Side-chain changes in a minibinder against an SCP2 domain-containing protein from Micromonosporaceae

Target sequence: MGDQLADALQMLERGESRTFKSIPRETKGTVRLDVTESAGTVVEQWFVAIESGTARVRRANPETPQPEPDAVLRTDNDTFDRLVRGEERFVPLFFRNALVVEGQLGLVDLLGRVLFTGPPSGRHPRDFVHEEAAGPS

Starting binder sequence: SIEKLTLDEAIEYIKNRGSDDKRSRTFEVIINRKKLEDDDRVEIFFKALLAAAEKKGKNLFVDNDDDDDDDDIYKITFKIGNIIFIIYVNDR

Computed backbone of the complex, before any changes:
Amino acid sequence: MGDQLADALQMLERGESRTFKSIPRETKGTVRLDVTESAGTVVEQWFVAIESGTARVRRANPETPQPEPDAVLRTDNDTFDRLVRGEERFVPLFFRNALVVEGQLGLVDLLGRVLFTGPPSGRHPRDFVHEEAAGPS
Amino acid sequence: SIEKLTLDEAIEYIKNRGSDDKRSRTFEVIINRKKLEDDDRVEIFFKALLAAAEKKGKNLFVDNDDDDDDDDIYKITFKIGNIIFIIYVNDR
């Protein structure tokens, strides 16, 4: 699904925690994140617009034409989740063809350093619902 | 012309001469995917490219293409200024 990615992106947009301090003010650009199913079909897209030390995030329908981004990062949901949780290293996955990266690599690297650092420190409303549905572990 | 380098030579080039890019140079590098787990050199190369681009205020562009020709080989192309690195990741 990409729930970990969505939560991380929403925290980034709100400027919460360490992610806000990691974006240089001079950096400007748009990164598209493509979430694929196991067969490689893109089922979810996120657009992250970076400007003035902040990020604006929106979800897009893969079936709808969108403006061209400055960079693309594409992989499956499990890989995004593991990256967000800090369980995978970005560069080795990239060189193993477990990730597709196109365009301005500096933007993707910046976004990865902000998003792929481990679980969020705060409680997220969506996580709260998920834990209640799963019951006590 | 395309020049062949090892990964170590490419790392050294970027660290020593990559920022002096008044000539157009294209380098070809072959990496064995099965050895990636024991080798942090791809990480060193990746970071060296980013550092070189940042130091000179140049954009670092990347494209990775799945050249699925039964050999399980794919191609990653990095471009920084006048320098191009074509990385072939080989499973053999």
């Amino acid at each position: 699904m990409g729930d970990q990615l969505a939560d991380a992106l929403q925290m980034l947009e709100r400027g919460e925690s360490r992610t806000f301090k990691s974006i240089p003010r001079e950096t400007k650009g748009t990164v598209r994140l493509d979430v694929t199913e196991s067969a490689g079909t893109v089922v979810e897209q996120w657009f992250v617009a970076i400007e003035s030390g902040t990020a604006r995030v929106r979800r897009a329908n893969p079936e709808t034409p969108q403006p061209e981004p400055d960079a693309v990062l594409r992989t499956d949901n499990d890989t995004f989740d593991r990256l967000v949780r800090g369980e995978e290293r970005f560069v080795p996955l990239f060189f193993r063809n477990a990730l597709v990266v196109e365009g301005q690599l500096g933007l993707v690297d910046l976004l990865g350093r902000v998003l792929f650092t481990g679980p969020p420190s705060g409680r997220h409303p969506r996580d709260f619902v998920h834990e209640e549905a799963a019951g006590p572990s | 012309s395309i020049e062949k380098l090892t990964l170590d030579e490419a790392i050294e080039y970027i660290k020593n001469r990559g920022s002096d890019d008044k000539r157009s140079r294209t380098f070809e590098v072959i990496i064995n995917r099965k050895k990636l787990e024991d080798d942090d050199r791809v990480e060193i190369f990746f970071k060296a490219l980013l550092a070189a681009a940042e130091k000179k205020g140049k954009n670092l562009f990347v494209d990775n293409d799945d050249d699925d020709d039964d050999d399980d080989i794919y191609k990653i192309t990095f471009k920084i200024g006048n320098i191009i690195f074509i990385i072939y990741v080989n499973d053999r």

All structures and changes in binding described here were computed from modelled interfaces, and none was measured.

Round 1 changed the binder by F61→R/N64→L, and predicted affinity decreased. Both positions lay on the binder's third strand, where N64 had hydrogen-bonded to the backbone of target V101 and rested against F94 and V100. Leucine, whose side chain cannot form that bond, only grazed the target, while R61 met target G103 instead of Q104. Either substitution could have loosened the strand's fit, and neither was kept.

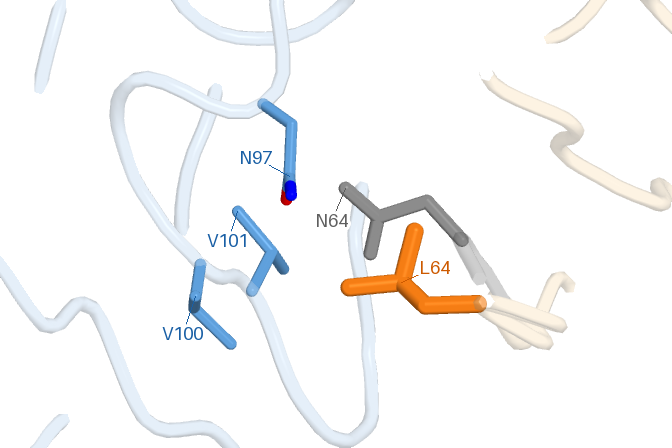
N64→L near target N97, V100 and V101, with the old binder overlaid on the new pose, the old side chain in gray, the new one in orange and target residues in blue. The close-ups each come from a single predicted structure, whose polar contacts are dashed; the discussion ignores those that don't recur across predictions.

In round 2, D66→K/F78→Y gave a predicted loss against the starting design. Binder loop position 66 scarcely reached target N97 with either residue. On the fourth strand, Y78 kept the phenylalanine's contacts with target F94, F95 and L105, but brought a hydroxyl into these nonpolar surroundings. That may have been costly, as may the disappearance of the salt bridge between binder D40 and target R89.

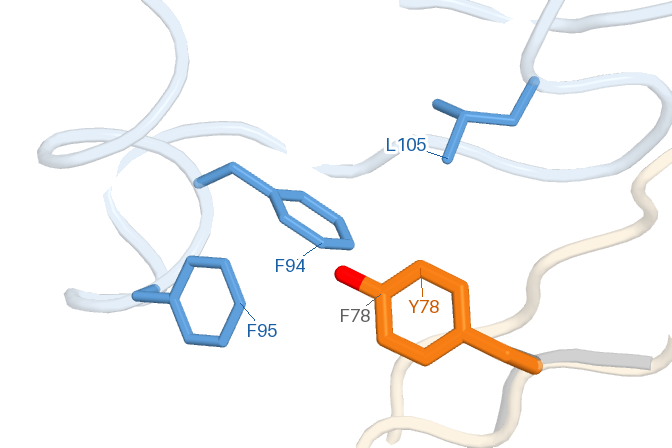
F78→Y beside target F94, F95 and L105.

Round 3 applied R33→I/E37→R/L50→Y and lowered predicted affinity. The shorter I33, in a binder loop, largely withdrew from target R96, and position 37 made no stable contact before or after. On the second helix, Y50 reached target G106 as well as D109, but binder F46 lost contact with F94 and F95. The bulkier residue may have disturbed its neighbour's fit.

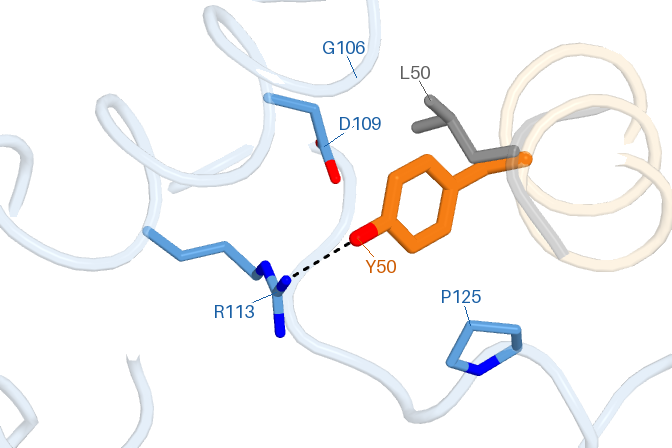
L50→Y near target G106, D109, R113 and P125, with the old binder overlaid on the new pose.

Round 4, D40→L/E43→H/F45→H, produced a large predicted loss. All three positions were on the binder's second helix, where D40 and E43 had formed salt bridges with target R89 and F45 had brushed F95. The variant could not be placed reliably, so its contacts were unknown. Removing both acids opposite an arginine was one plausible cause.

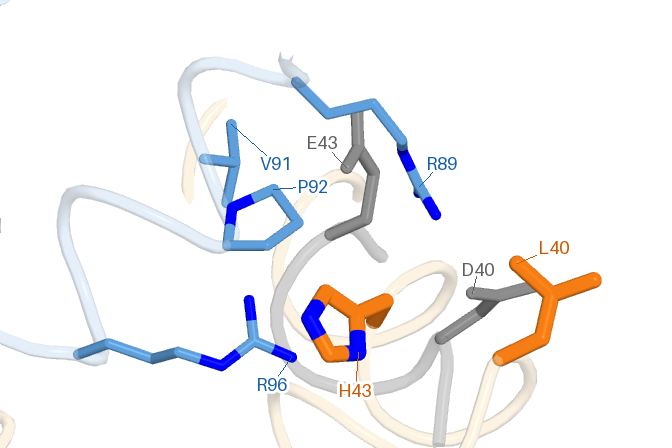
E43→H and D40→L near target R89, V91, P92 and R96, with the variant overlaid on the earlier design's pose.

With E43→Q/L50→F/Y74→R in round 5, predicted affinity fell steeply. Binder Q43 replaced the salt bridge to target R89 with a hydrogen bond, and F50 spread onto L105 and G106. On the fourth strand, R74 bonded to target N97 but lacked the tyrosine's hydrogen bonds to the backbone of F94 and N97. These exchanges did not clearly account for so large a loss.

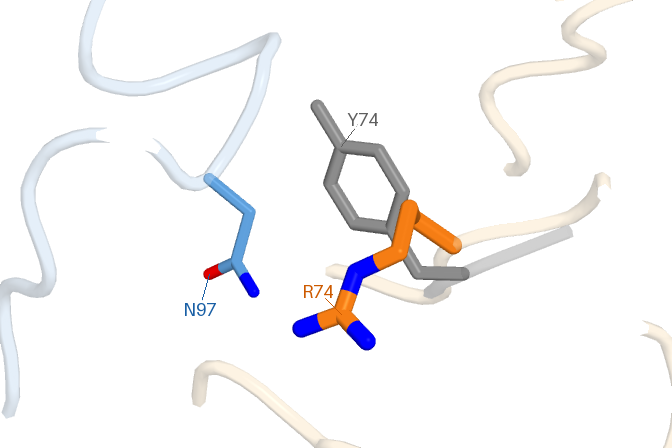
Y74→R beside target N97, with the old binder overlaid on the new pose.

Round 6 introduced E37→D/E43→R/F78→Y, and the predicted loss was large. Binder D37 gained a salt bridge with target R96, but R43 put a positive charge next to target R89, where glutamate had supplied an attraction. Y78 lost contact with target F95, and binder V62 with V101 and E102. Charge repulsion probably contributed, though its share could not be separated. The starting sequence remained the best design so far.

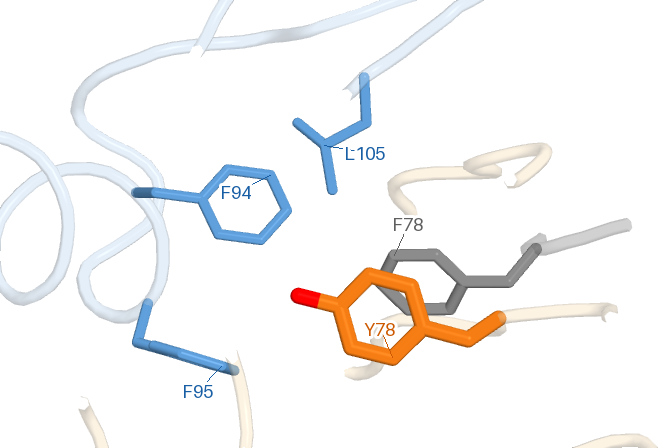
F78→Y with target F94, F95 and L105.

In round 7, L36→V/F46→Y increased predicted affinity. On the binder's second helix, V36 settled against target P92 and F95, where leucine had made no lasting contact. Y46 retained the ring's contacts with target V91, F94, F95 and L105, reached F90, and hydrogen-bonded to D109. Tyrosine seemed well suited to a nonpolar patch bordered by an acid, although it was not tested alone. Binder E37 also paired with target R96, while both salt bridges to R89 lapsed. This variant became the best design so far.

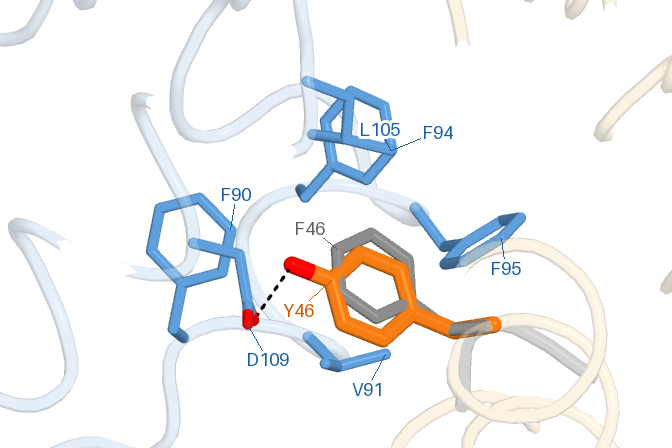
F46→Y among target F90, V91, F94, F95, L105 and D109.

Round 8 added R33→Y/V42→S/N64→Q to that design and left predicted affinity about the same. Binder Y33 lay against target F95 as well as R96, and S42 still touched F95. N64 had by then contacted only target V100, whereas the longer Q64 hydrogen-bonded to N97 and to the backbone of F94, L99 and V101. These additions may have been offset by the smaller residue at 42 or by the lost contacts of binder V36 and E37. The changes were not retained.

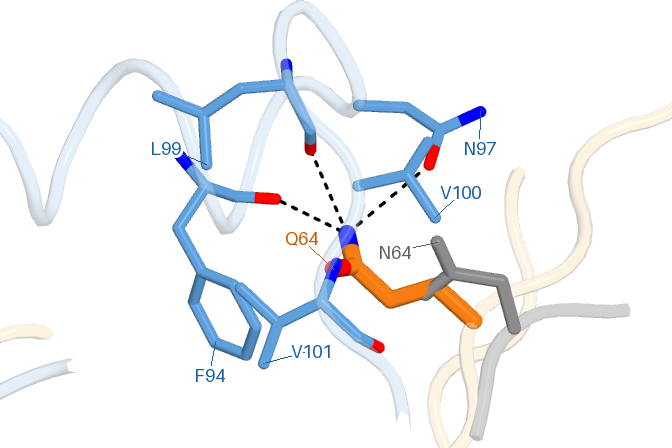
N64→Q among target F94, N97, L99, V100 and V101.

Round 9, V42→L/F45→L, brought no appreciable predicted change. Both leucines, on the binder's second helix, rested on target F95, which F45 had only skimmed. Binder I31 and V36 meanwhile lost contact with that ring, suggesting that nonpolar contact had merely been redistributed. The round 7 design stood.

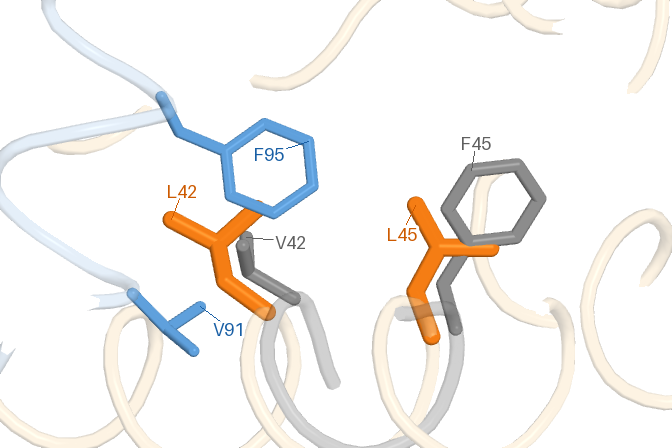
V42→L and F45→L near target V91 and F95.

Predicted affinity held level in round 10 with E37→L/E43→Q/Y74→K. Binder L37 still touched target R96 but gave up the salt bridge. Q43 stayed on target V91 and reached D127 and the backbone of R126, while K74 touched N97 as tyrosine had. E43 had no salt bridge to lose in this background, which may explain why glutamine was tolerated. None of these changes was adopted.

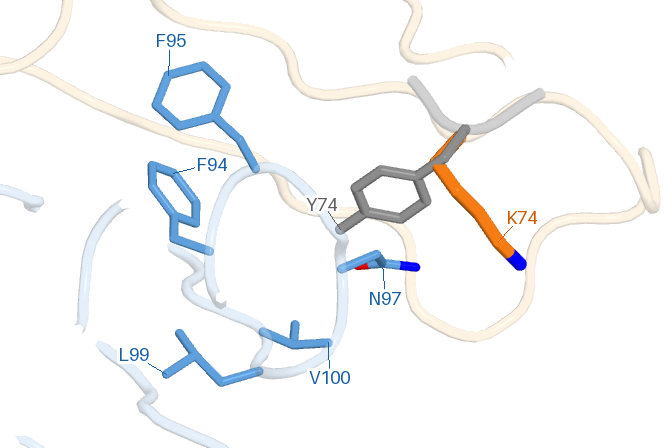
Y74→K near target F94, F95, N97, L99 and V100.

Round 11 combined F45→D/L60→F/V89→L and led to a large predicted loss. Binder F60 preserved the loop's backbone hydrogen bond and packing with target L105, and L89, on the fifth strand, made fuller contact with F95. D45 had no stable target contact, and binder I31, R33 and V36 lost contacts with F95, R96 and P92, respectively. A charge at a formerly nonpolar helix position may have unsettled the binder, but the contacts did not establish this.

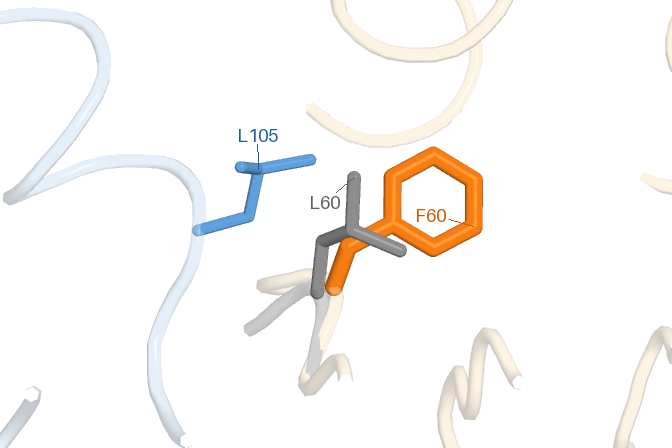
L60→F beside target L105.

In round 12, V42→F/V62→K decreased predicted affinity. Binder F42 remained on target F95. V62, on the third strand, had nestled against target F94, V101, E102 and L105 and shared a backbone hydrogen bond with G103, but lysine kept none of this. The pose shifted, and binder L60 lost its backbone bond to L105. A long, charged side chain probably fitted this largely nonpolar site poorly.

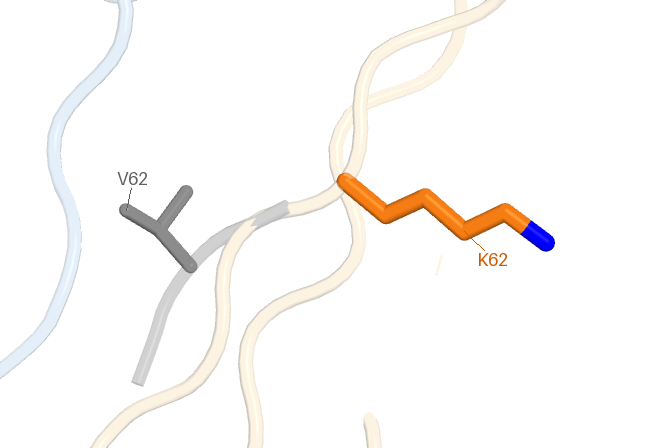
V62→K, with the old binder overlaid on the new pose and no target residue near enough to be drawn.

Round 13 made R33→Y/N59→T/N64→Q and yielded a predicted gain over the round 7 design. Binder Y33 and Q64 formed the same contacts as in round 8, and T59, in the loop before the third strand, leaned on target Q104, which asparagine had hardly reached. Binder D40 and E43 again paired with target R89, while V36 and E37 lost contacts. The differences from round 8 were threonine at 59 and valine rather than serine at 42, so either or both could have tipped the balance. This became the best design so far.

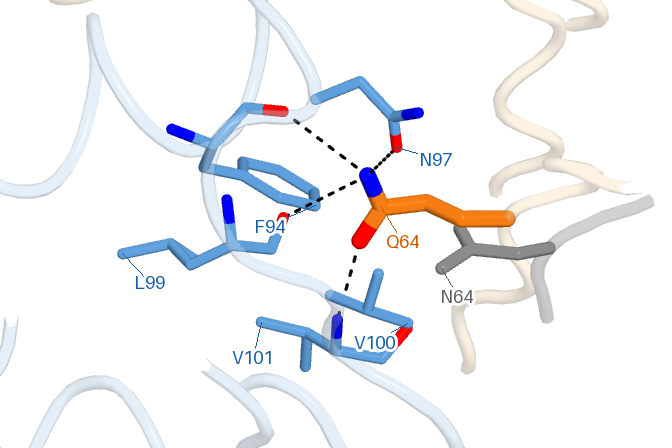
N64→Q with target F94, N97, L99, V100 and V101.

Round 14 tested V42→R/Y46→V/F61→Q, and predicted affinity dropped. Binder R42 still touched target F95, and Q61 met both G103 and Q104. The small V46, however, reached only target V91 and F95, giving up F90, F94, L105 and the hydrogen bond to D109. Removal of the ring was the likeliest cause, and the changes were discarded.

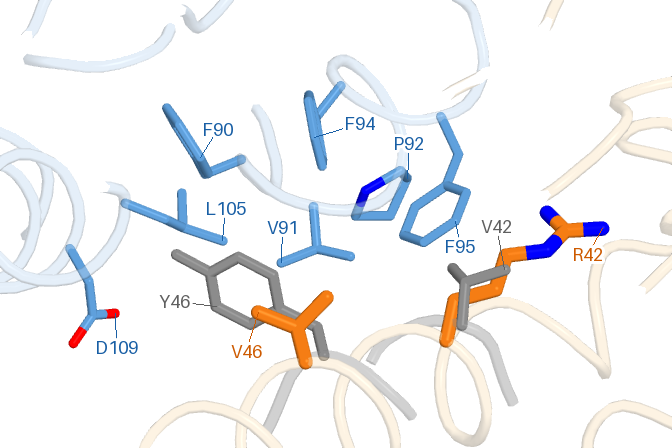
Y46→V and V42→R near target F90, V91, P92, F94, F95, L105 and D109.

In round 15, I31→L/E43→N had little effect on predicted affinity. L31, on the binder's second strand, drew back from target F95, and the shorter, neutral N43 lost the salt bridge to R89 and most contact with V91. Neither original residue appeared essential in this background, but the variant offered no advantage and was set aside.

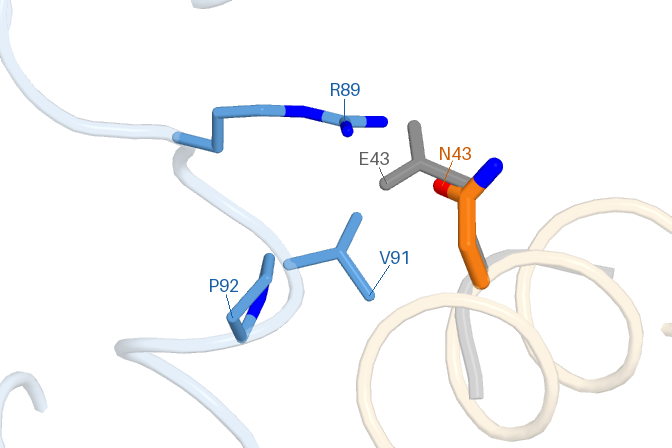
E43→N near target R89, V91 and P92.

Round 16, K47→E/Y74→H/N90→T, left predicted affinity essentially unchanged. E47, on the binder's second helix, formed a new salt bridge with target R113. H74 kept the tyrosine's contacts with target R96 and N97 and bonded to the backbone of F95, while binder position 90 stayed out of contact. The added polar interactions brought no net benefit, and the changes were not kept.

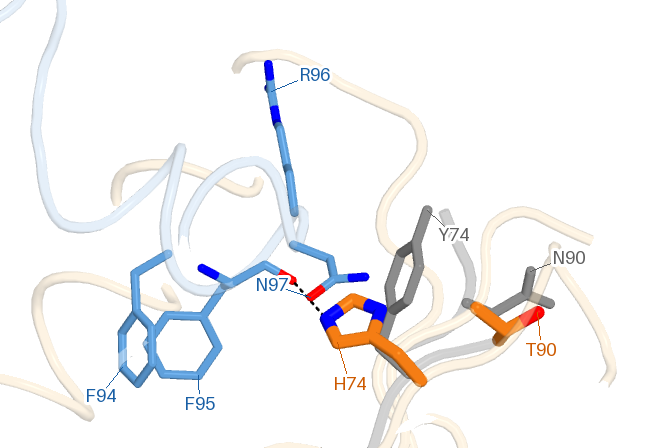
Y74→H and N90→T near target F94, F95, R96 and N97.

The best design overall was that of round 13, carrying R33→Y/L36→V/F46→Y/N59→T/N64→Q. It showed a large predicted gain over the start, and its interface was modelled with confidence.

Final binder sequence: SIEKLTLDEAIEYIKNRGSDDKRSRTFEVIINYKKVEDDDRVEIFYKALLAAAEKKGKTLFVDQDDDDDDDDIYKITFKIGNIIFIIYVNDR

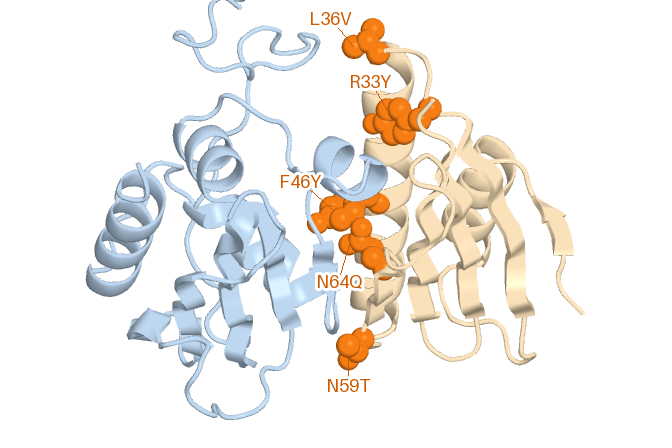
The final complex, with the target in pale blue, the binder in pale orange and side chains that differ from the start as orange spheres.

Overall, the predictions favored nonpolar coverage of target V91, F94, F95 and L105. Binder Y46 spanned this patch and bonded to D109, supported by compact V62, by I76 and F78, and by I31, Y33, V42 and F45 around F95. Alongside it, the favored design had backbone hydrogen bonds from binder L60 and V62 to target L105 and G103, T59 and F61 against Q104, and a long amide, Q64, reaching the target backbone. Acids at binder 40 and 43 complemented target R89, although neutral residues at 43 were sometimes tolerated, as were lysine and histidine at 74.

The predictions argued against lysine at binder 62, a small residue at 46 and a positive charge facing target R89. Tyrosine at 78, aromatic residues at 50, polar residues at 45 and replacements of F61 also appeared only in predicted losses, though always with other changes, so their individual costs remained uncertain.